Designing a nanobody against type 2 DNA topoisomerase 6 subunit A

The target is type 2 DNA topoisomerase 6 subunit A from Methanomicrobia, possibly a single domain of it.

Target sequence: MNEELGIPVAVFTDGDPWSYRIYASVAYGAIKSAHLSEFMATPAAKFLGLQPSDIVEYELSTDKLTEQDIGALRSELSDPRFESEYWKEQIQLQLDIGKKAEQQAFAGKGLDFVTEVYLPNRLKEMGMI

Starting nanobody, numbered sequentially along the chain: QVQLQESGGGLVQAGGSLRLSCAASGSIDDARNVGWYRQAPGKQREFVAISLRIHGEYAGSVKGRFTISRDNAKNTVYLQMNSLEPEDTAVYYCNVRGEGRGYWGQGTQVTVSA

Structure prediction before any mutation:
């Protein structure tokens, strides 16, 4: 029995490959159980951010990807939990720009940026408002 | 269904300039990403430039020499290439992505002679 009340769980993380794997574990479970997750048509959580595209669109402060980060992102391109066109686009964009960002990068935009600009825009993109 | 057609490629001497155009057959207003990629013989396709709604980013090897722009009213993406070097020789591809969909052009050849 699905116990959810129709209110989606949303995940907001750093913009790096480790953080995307945390999201995938919440939404679909561990990679070794990805076959079982295929029977669940709807992920248990939605991804709010931090998106690789946010780095570019909002000119966020960044660090360079390490070789380990690049390897992790390339592995994610083959991971069934990231097979959607959305995830392929975002992961490839991050590889292309060579940059990552922490959620703290939004602090440089001012106290109200997340609540007044980022979240409203992101929720509209996701069709949640 | 959107089709993309690149133009403006050709042969140019090192130090020269070219402007590539990518005409879309339909509206690109909803596209989040427009970009340019290139592929030299025997190499993998590599990132050159991307433009989102307001801001964009460039590969390090072309930053300061290349400028991406788009004109949504004309459904066209541009790449201005200045100070061309022989290492810029490649087939250049336009890419438009958004809403879980992506489209590629057929490519235009750029050849930079020493």
């Amino acid at each position: 029995m699905n116990e959810e009340l129709g209110i989606p769980v949303a995940v907001f993380t750093d913009g790096d490959p480790w953080s995307y794997r945390i999201y995938a574990s919440v939404a679909y479970g561990a990679i070794k159980s990805a076959h079982l997750s295929e029977f669940m048509a709807t992920p248990a959580a939605k991804f709010l951010g931090l998106q690789p595209s946010d780095i570019v669109e909002y000119e966020l402060s960044t660090d360079k990807l390490t070789e380990q980060d690049i390897g992790a992102l390339r592995s994610e391109l083959s991971d069934p939990r990231f097979e959607s066109e959305y995830w392929k686009e975002q992961i490839q964009l991050q590889l292309d720009i060579g940059k990552k960002a922490e959620q703290q990068a939004f602090a440089g935009k001012g106290l109200d940026f997340v609540t007044e600009v980022y979240l409203p825009n992101r929720l509209k993109e996701m069709g949640m408002i | 269904q959107v089709q993309l057609q690149e133009s403006g490629g050709g042969l140019v001497q090192a130090g020269g300039s070219l402007r590539l155009s990518c005409a879309a057959s339909g509206s690109i207003d909803d596209a989040r990403n427009v970009g340019w990629y290139r592929q030299a013989p025997g190499k993998q396709r590599e990132f050159v430039a991307i433009s989102l709604r307001i801001h964009g980013e460039y590969a390090g090897s072309v930053k300061g020499r290349f400028t991406i722009s788009r004109d949504n009213a004309k459904n066209t993406v541009y790449l201005q290439m200045n100070s061309l070097e022989p290492e810029d020789t490649a087939v250049y591809y336009c890419n438009v992505r958004g809403e879980g969909r992506g489209y590629w052009g057929q490519g235009t050849q750029v050849t930079v002679s020493a």

All structures and changes in binding described here are computed, not measured.

The first design makes N33F in CDR1 and H55N in CDR2, and predicted binding is stronger. The binder's N33 has a hydrogen bond to target E89, whereas F33 lays its ring against target S53, E89 and L93. At position 55, asparagine keeps histidine's hydrogen bond to the backbone of target E57 and its contact with E57 and E59, but drops a hydrogen bond to E59. Covering the nonpolar L93 is a plausible gain, although the two mutations cannot be credited separately. This design becomes the parent.

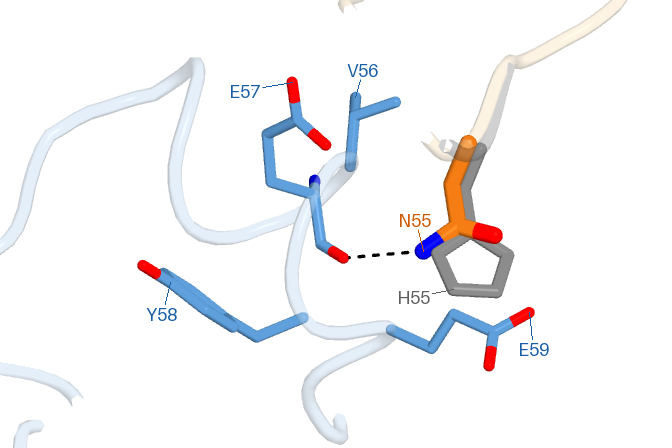
H55N beside target V56, E57, Y58 and E59, with the old side chain gray, the new one orange and target residues blue. Only one of the repeated predictions is pictured each time, with dashes for its possible hydrogen bonds; the description keeps to bonds found in a majority of the models.

With R97L in CDR3, predicted affinity decreases sharply. The parent's R97 only grazes target E89 and Q92, and the leucine variant cannot be placed reliably on the target. Losing a positive, polar side chain near an acidic surface may matter, but such light contacts do not explain so large an effect. The parent is kept.

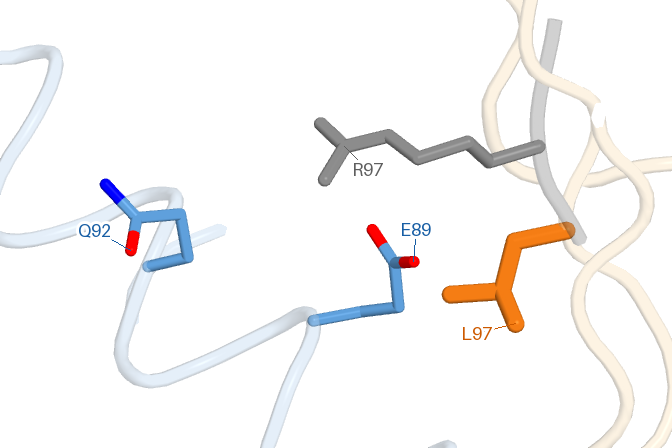
R97L with target E89 and Q92.

L52V shortens a CDR2 side chain by one carbon, and the modelled interaction gets stronger. Valine touches the same target residues as leucine: S53, V56 and E57. The differences lie around it. The binder's R53 and I54 give up backbone hydrogen bonds to target E57, R53 instead lies against that glutamate and forms a salt bridge with it, and framework F47 reaches target I97. The compact, branched side chain seems to let the binder settle more favorably while still covering V56. The design with V52 is the new parent.

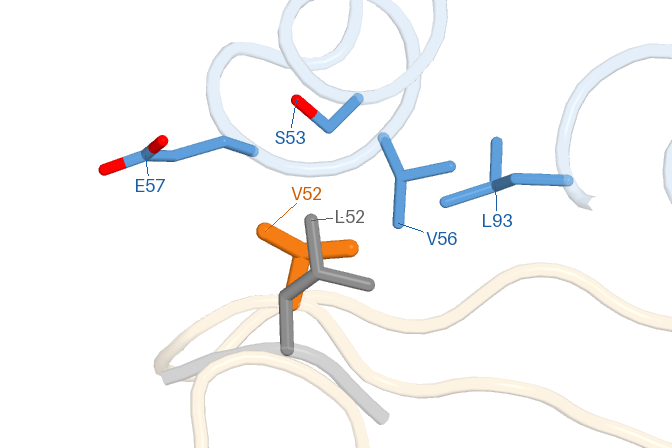
L52V among target S53, V56, E57 and L93.

The CDR3 pair R97H and G98H leaves predicted binding about the same. Both original residues merely brush target E89. H97 now rests against it and forms a hydrogen bond, while H98 finds no lasting partner. Elsewhere the binder's R32 trades its salt bridge with target E125 for contact with Y86, and G100 loses its backbone hydrogen bond to E89. Gains and losses may cancel, and neither mutation is carried forward.

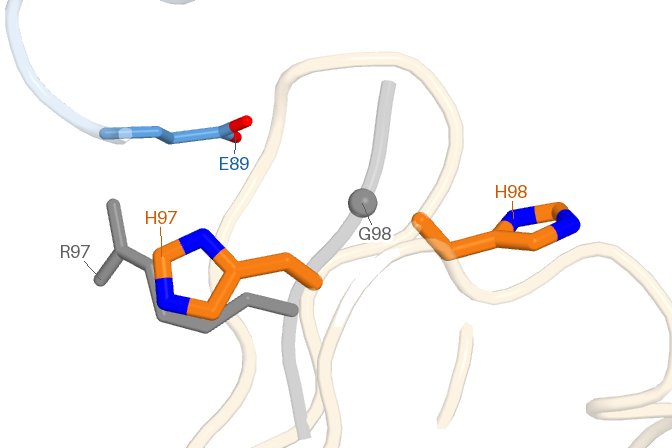
R97H and G98H near target E89.

A design with F33V in CDR1 and V52P in CDR2 is far less likely to bind, by the model. In the parent, these two residues together cover target S53, V56, E57, E89 and L93. The variant has no dependable bound structure from which to read new contacts. Valine has less reach than phenylalanine, and proline restricts the backbone and removes its amide hydrogen, so either could be responsible. Both are discarded.

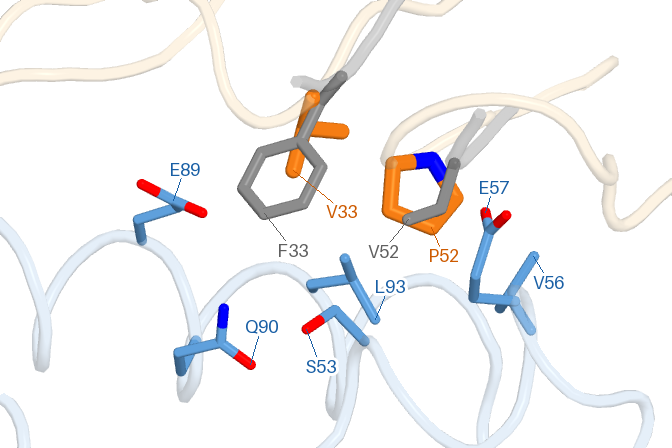
V52P and F33V with target S53, V56, E57, E89, Q90 and L93.

For N55Y in CDR2 together with G100Y in CDR3, the predicted effect is strongly negative. Y55 lies against target E57 and E59 but lacks asparagine's hydrogen bond to the E57 backbone. Y100 gives up glycine's backbone hydrogen bond to target E89 for a glancing contact with E85, while the binder's R97 closes on E89. Two hydrogen bonds are lost at once, so the decline cannot be assigned to either ring alone. The parent stands.

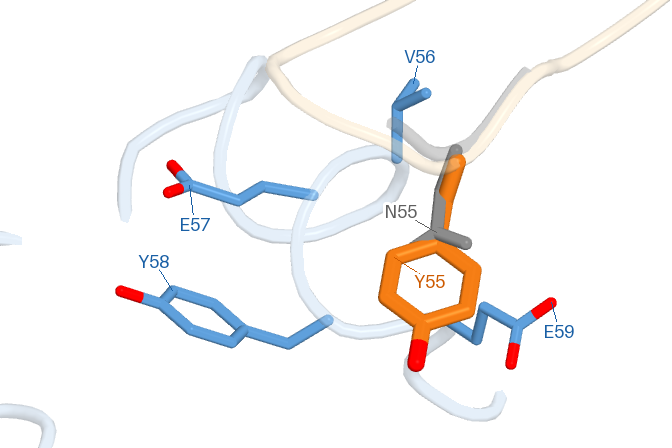
N55Y beside target V56, E57, Y58 and E59.

G102S, in CDR3, makes no appreciable difference to predicted affinity. Neither glycine nor serine has a persistent contact with the target. The backbone hydrogen bond from the binder's G100 to target E89 disappears without evident cost, which suggests that it contributes little and that position 55 is the likelier source of the previous decline. The parent retains G102.

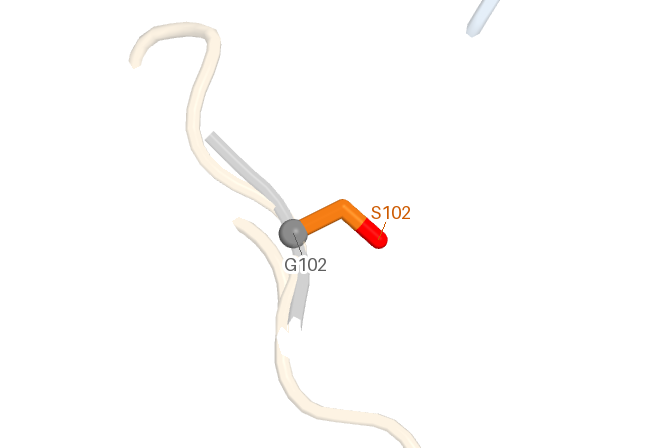
G102S, with no target residue close enough to be drawn.

After R53S in CDR2, the modelled interaction is essentially unchanged. The binder's serine still touches target E57 but cannot form arginine's salt bridge. Ion pairs on a protein surface often yield little, because both charges must shed water to meet, and this one appears dispensable. The parent keeps its arginine.

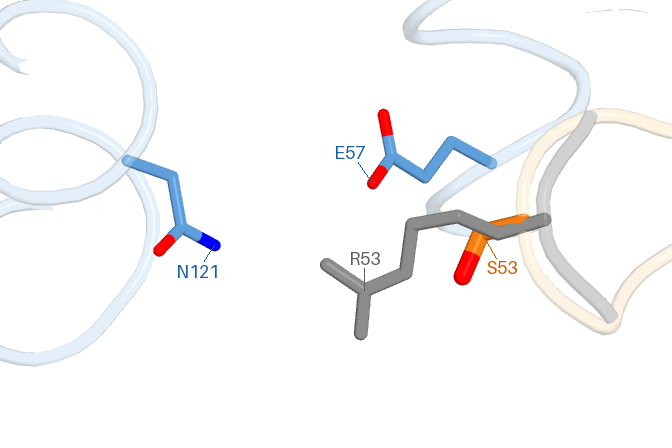
R53S with target E57 and N121.

Combining G98R and G100Y in CDR3 has a roughly neutral predicted effect. R98 loses glycine's faint contact with target E89 and gains no stable replacement. Y100 exchanges the backbone hydrogen bond to E89 for contact with target Y86, and the binder's R97 sits more closely against E89. Tyrosine at 100 can therefore be accommodated, at least alongside R98, but the pair offers no advantage and is not adopted.

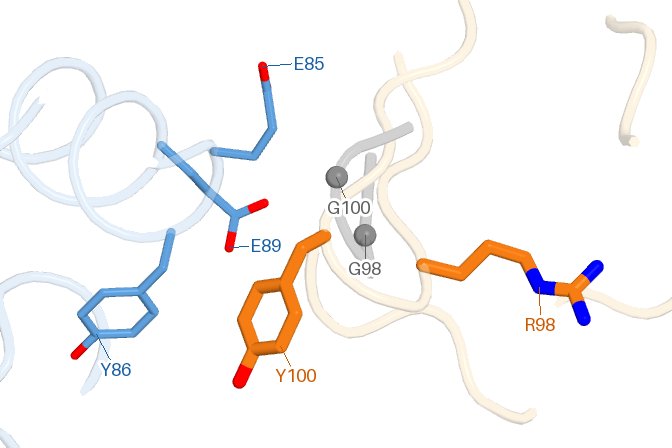
G100Y and G98R near target E85, Y86 and E89.

When V52A in CDR2 accompanies G100Y, predicted binding is much weaker. Of valine's three target partners, alanine retains only E57, and Y100 just skims target K124. The binder shifts: its F33 moves from target L93 to V56, I50 also leaves L93, and F47 leaves I97. Since Y100 is tolerated in another combination, the likelier cause is that alanine leaves too little nonpolar bulk to hold this arrangement together. The parent is unchanged.

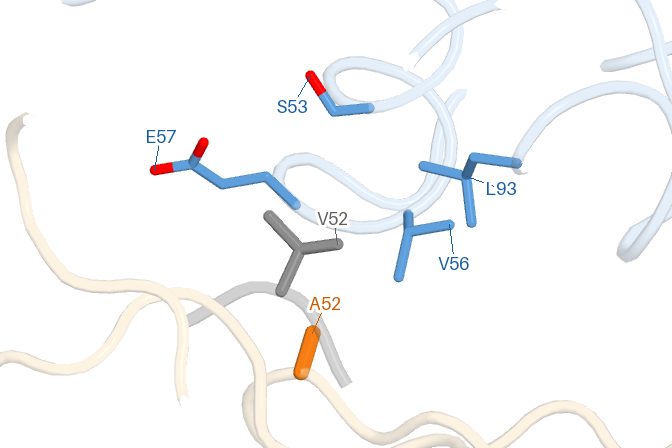
V52A among target S53, V56, E57 and L93.

A design carrying F33L in CDR1 and R97K in CDR3 is about as likely to bind as the parent, by the model. L33 loses contact with target S53 but still covers E89 and L93, and K97 lies more firmly against E89 than arginine does. The binder's E57 loses its close packing with target K99, and the G100 hydrogen bond goes. Each replacement preserves the character of its position, nonpolar at 33 and positive at 97, which may explain the tolerance. Neither is kept.

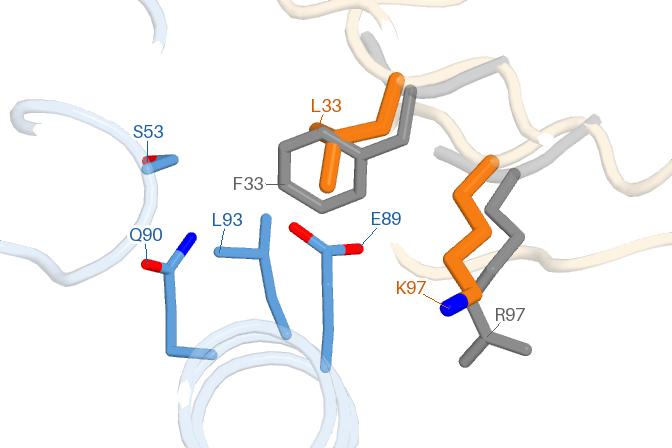
F33L and R97K with target S53, E89, Q90 and L93.

The CDR2 mutations V52N and N55H greatly decrease predicted affinity. N52 replaces valine's nonpolar contacts with hydrogen bonds to the backbone of target V56 and E57. H55 bonds to the backbone of V56 and E59, in place of E57, and touches both residues. Meanwhile the binder's F33 slides from target L93 to V56, and R53 parts from target E57. The added hydrogen bonds apparently cannot repay the disturbed packing, though neither mutation is tested alone here. The parent remains.

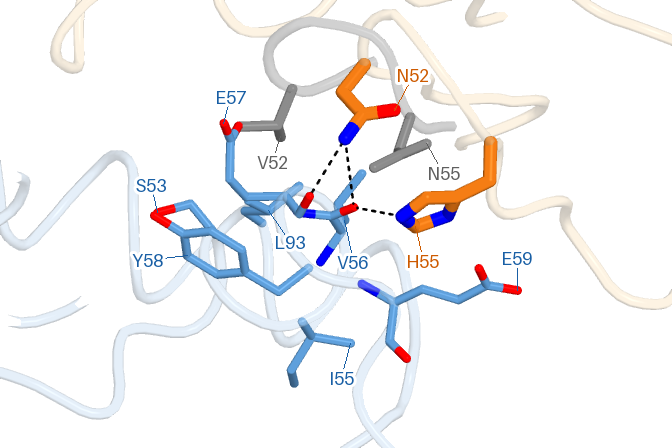
N55H and V52N with target S53, I55, V56, E57, Y58, E59 and L93.

With V52F in CDR2 and E99R in CDR3, the modelled interaction gets far weaker. Despite its size, F52 touches only target E57 and loses S53 and V56. R99 has no consistent contact, where glutamate lightly meets target E89. The binder's R53 also loses its packing against target E57, and G100 its hydrogen bond. The ring is probably too bulky for valine's place, although the charge reversal at 99 may contribute. Both mutations are set aside.

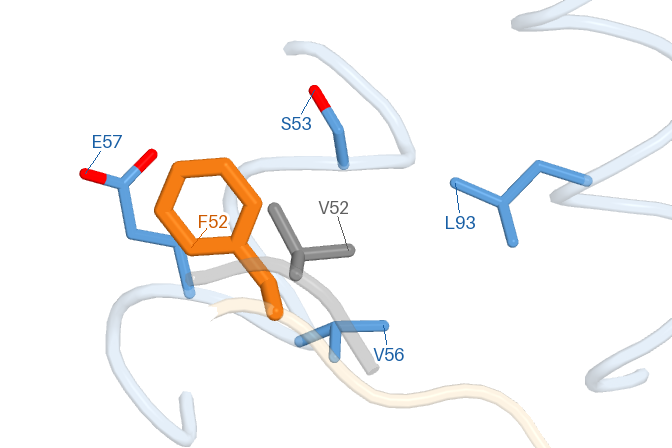
V52F among target S53, V56, E57 and L93.

R32Y in CDR1, paired with E57D in CDR2, leaves predicted affinity near that of the parent. Y32 loses arginine's salt bridge to target E125 and finds no regular partner. The binder's shorter D57 no longer lies along target K99, but keeps the salt bridge to it and the contacts with V56 and I97. R97 gains contact with target E89 as G100 loses its hydrogen bond there. Aspartate seems able to do glutamate's main job, but the design does not replace the parent.

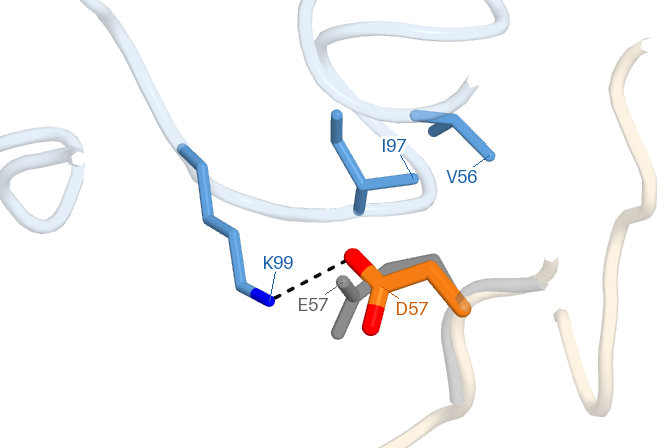
E57D with target V56, I97 and K99.

Introducing V52H and N55S into CDR2 makes predicted binding weaker. H52 touches target V56 and E57 but not S53, and the serine at 55 bonds to target E59 instead of the E57 backbone. The binder changes position: F33 leaves target L93 for V56 and E57, I50 gains contact with V56, and R53 loses its salt bridge and packing with E57. Either mutation could drive this rearrangement, and the parent is retained.

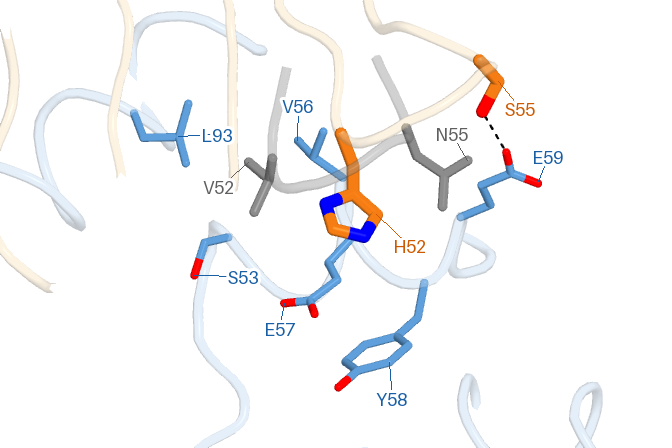
V52H and N55S with target S53, V56, E57, Y58, E59 and L93.

The predicted effect of V52S in CDR2 with G100Y in CDR3 is heavily negative. Serine only brushes target V56 and E57, and Y100 makes similarly slight contact with target E85 and E89. Again the binder's F33 moves from target L93 to V56 and R53 separates from E57, and a new salt bridge from R97 to target D96 does not compensate. As with alanine, the likely problem is a side chain too small to supply valine's packing. Neither mutation is taken up.

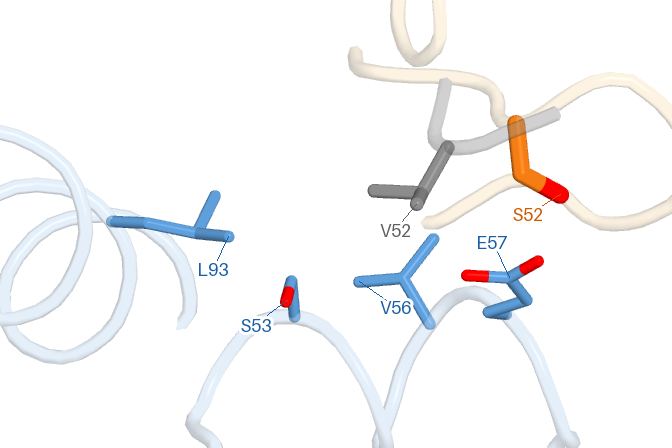
V52S among target S53, V56, E57 and L93.

R32K in CDR1 is combined with E57D in CDR2, and predicted affinity increases. K32 preserves the salt bridge to target E125, while D57 keeps its bridge to target K99 and its contacts with V56 and I97. Framework Y37 loses its packing against target D96, and G100 its hydrogen bond to E89. This design differs from the neutral R32Y and E57D design only at 32, so lysine is favored over tyrosine there, plausibly for its charge. The contacts do not explain the gain over the parent, which has both salt bridges too. Both mutations are kept.

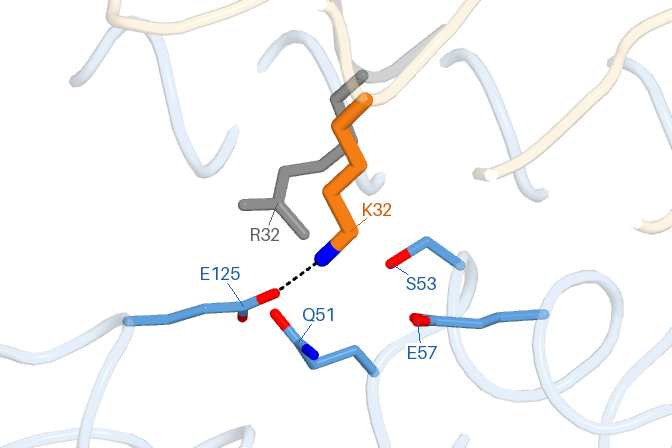
R32K with target Q51, S53, E57 and E125.

That design is the best overall. It carries R32K, N33F, L52V, H55N and E57D, its interface is modelled with confidence, and its predicted binding is much stronger than that of the starting nanobody.

Final sequence: QVQLQESGGGLVQAGGSLRLSCAASGSIDDAKFVGWYRQAPGKQREFVAISVRINGDYAGSVKGRFTISRDNAKNTVYLQMNSLEPEDTAVYYCNVRGEGRGYWGQGTQVTVSA

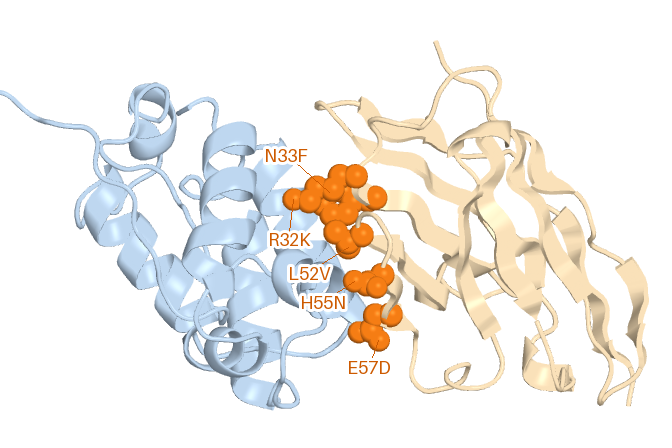
The whole final complex, with the target pale blue, the binder pale orange and the side chains that differ from the start as orange spheres.

Against this target, the predictions favor nonpolar cover over V56, L93 and I97, supplied by the binder's F33, F47, I50 and V52. Position 33 suits a sizeable hydrophobic residue, with leucine tolerated in one pairing. Position 52 appears the most demanding. Valine outperforms leucine, and every design with a tiny, polar, aromatic or proline residue there fares worse, though each also carries a second mutation. Several of those designs pull F33 off target L93, a shift to avoid.

Around this center, the predictions favor asparagine at binder position 55 to bond with the backbone of target E57, a positive residue at 32 facing target E125, an acidic one at 57 facing target K99, and Y37 bonded to target D96. Position 97 is best kept polar and able to carry a positive charge, since leucine is poorly tolerated. The R53 salt bridge and the G100 hydrogen bond appear expendable, and larger side chains at binder positions 98, 100 and 102 bring no predicted benefit in the designs tried.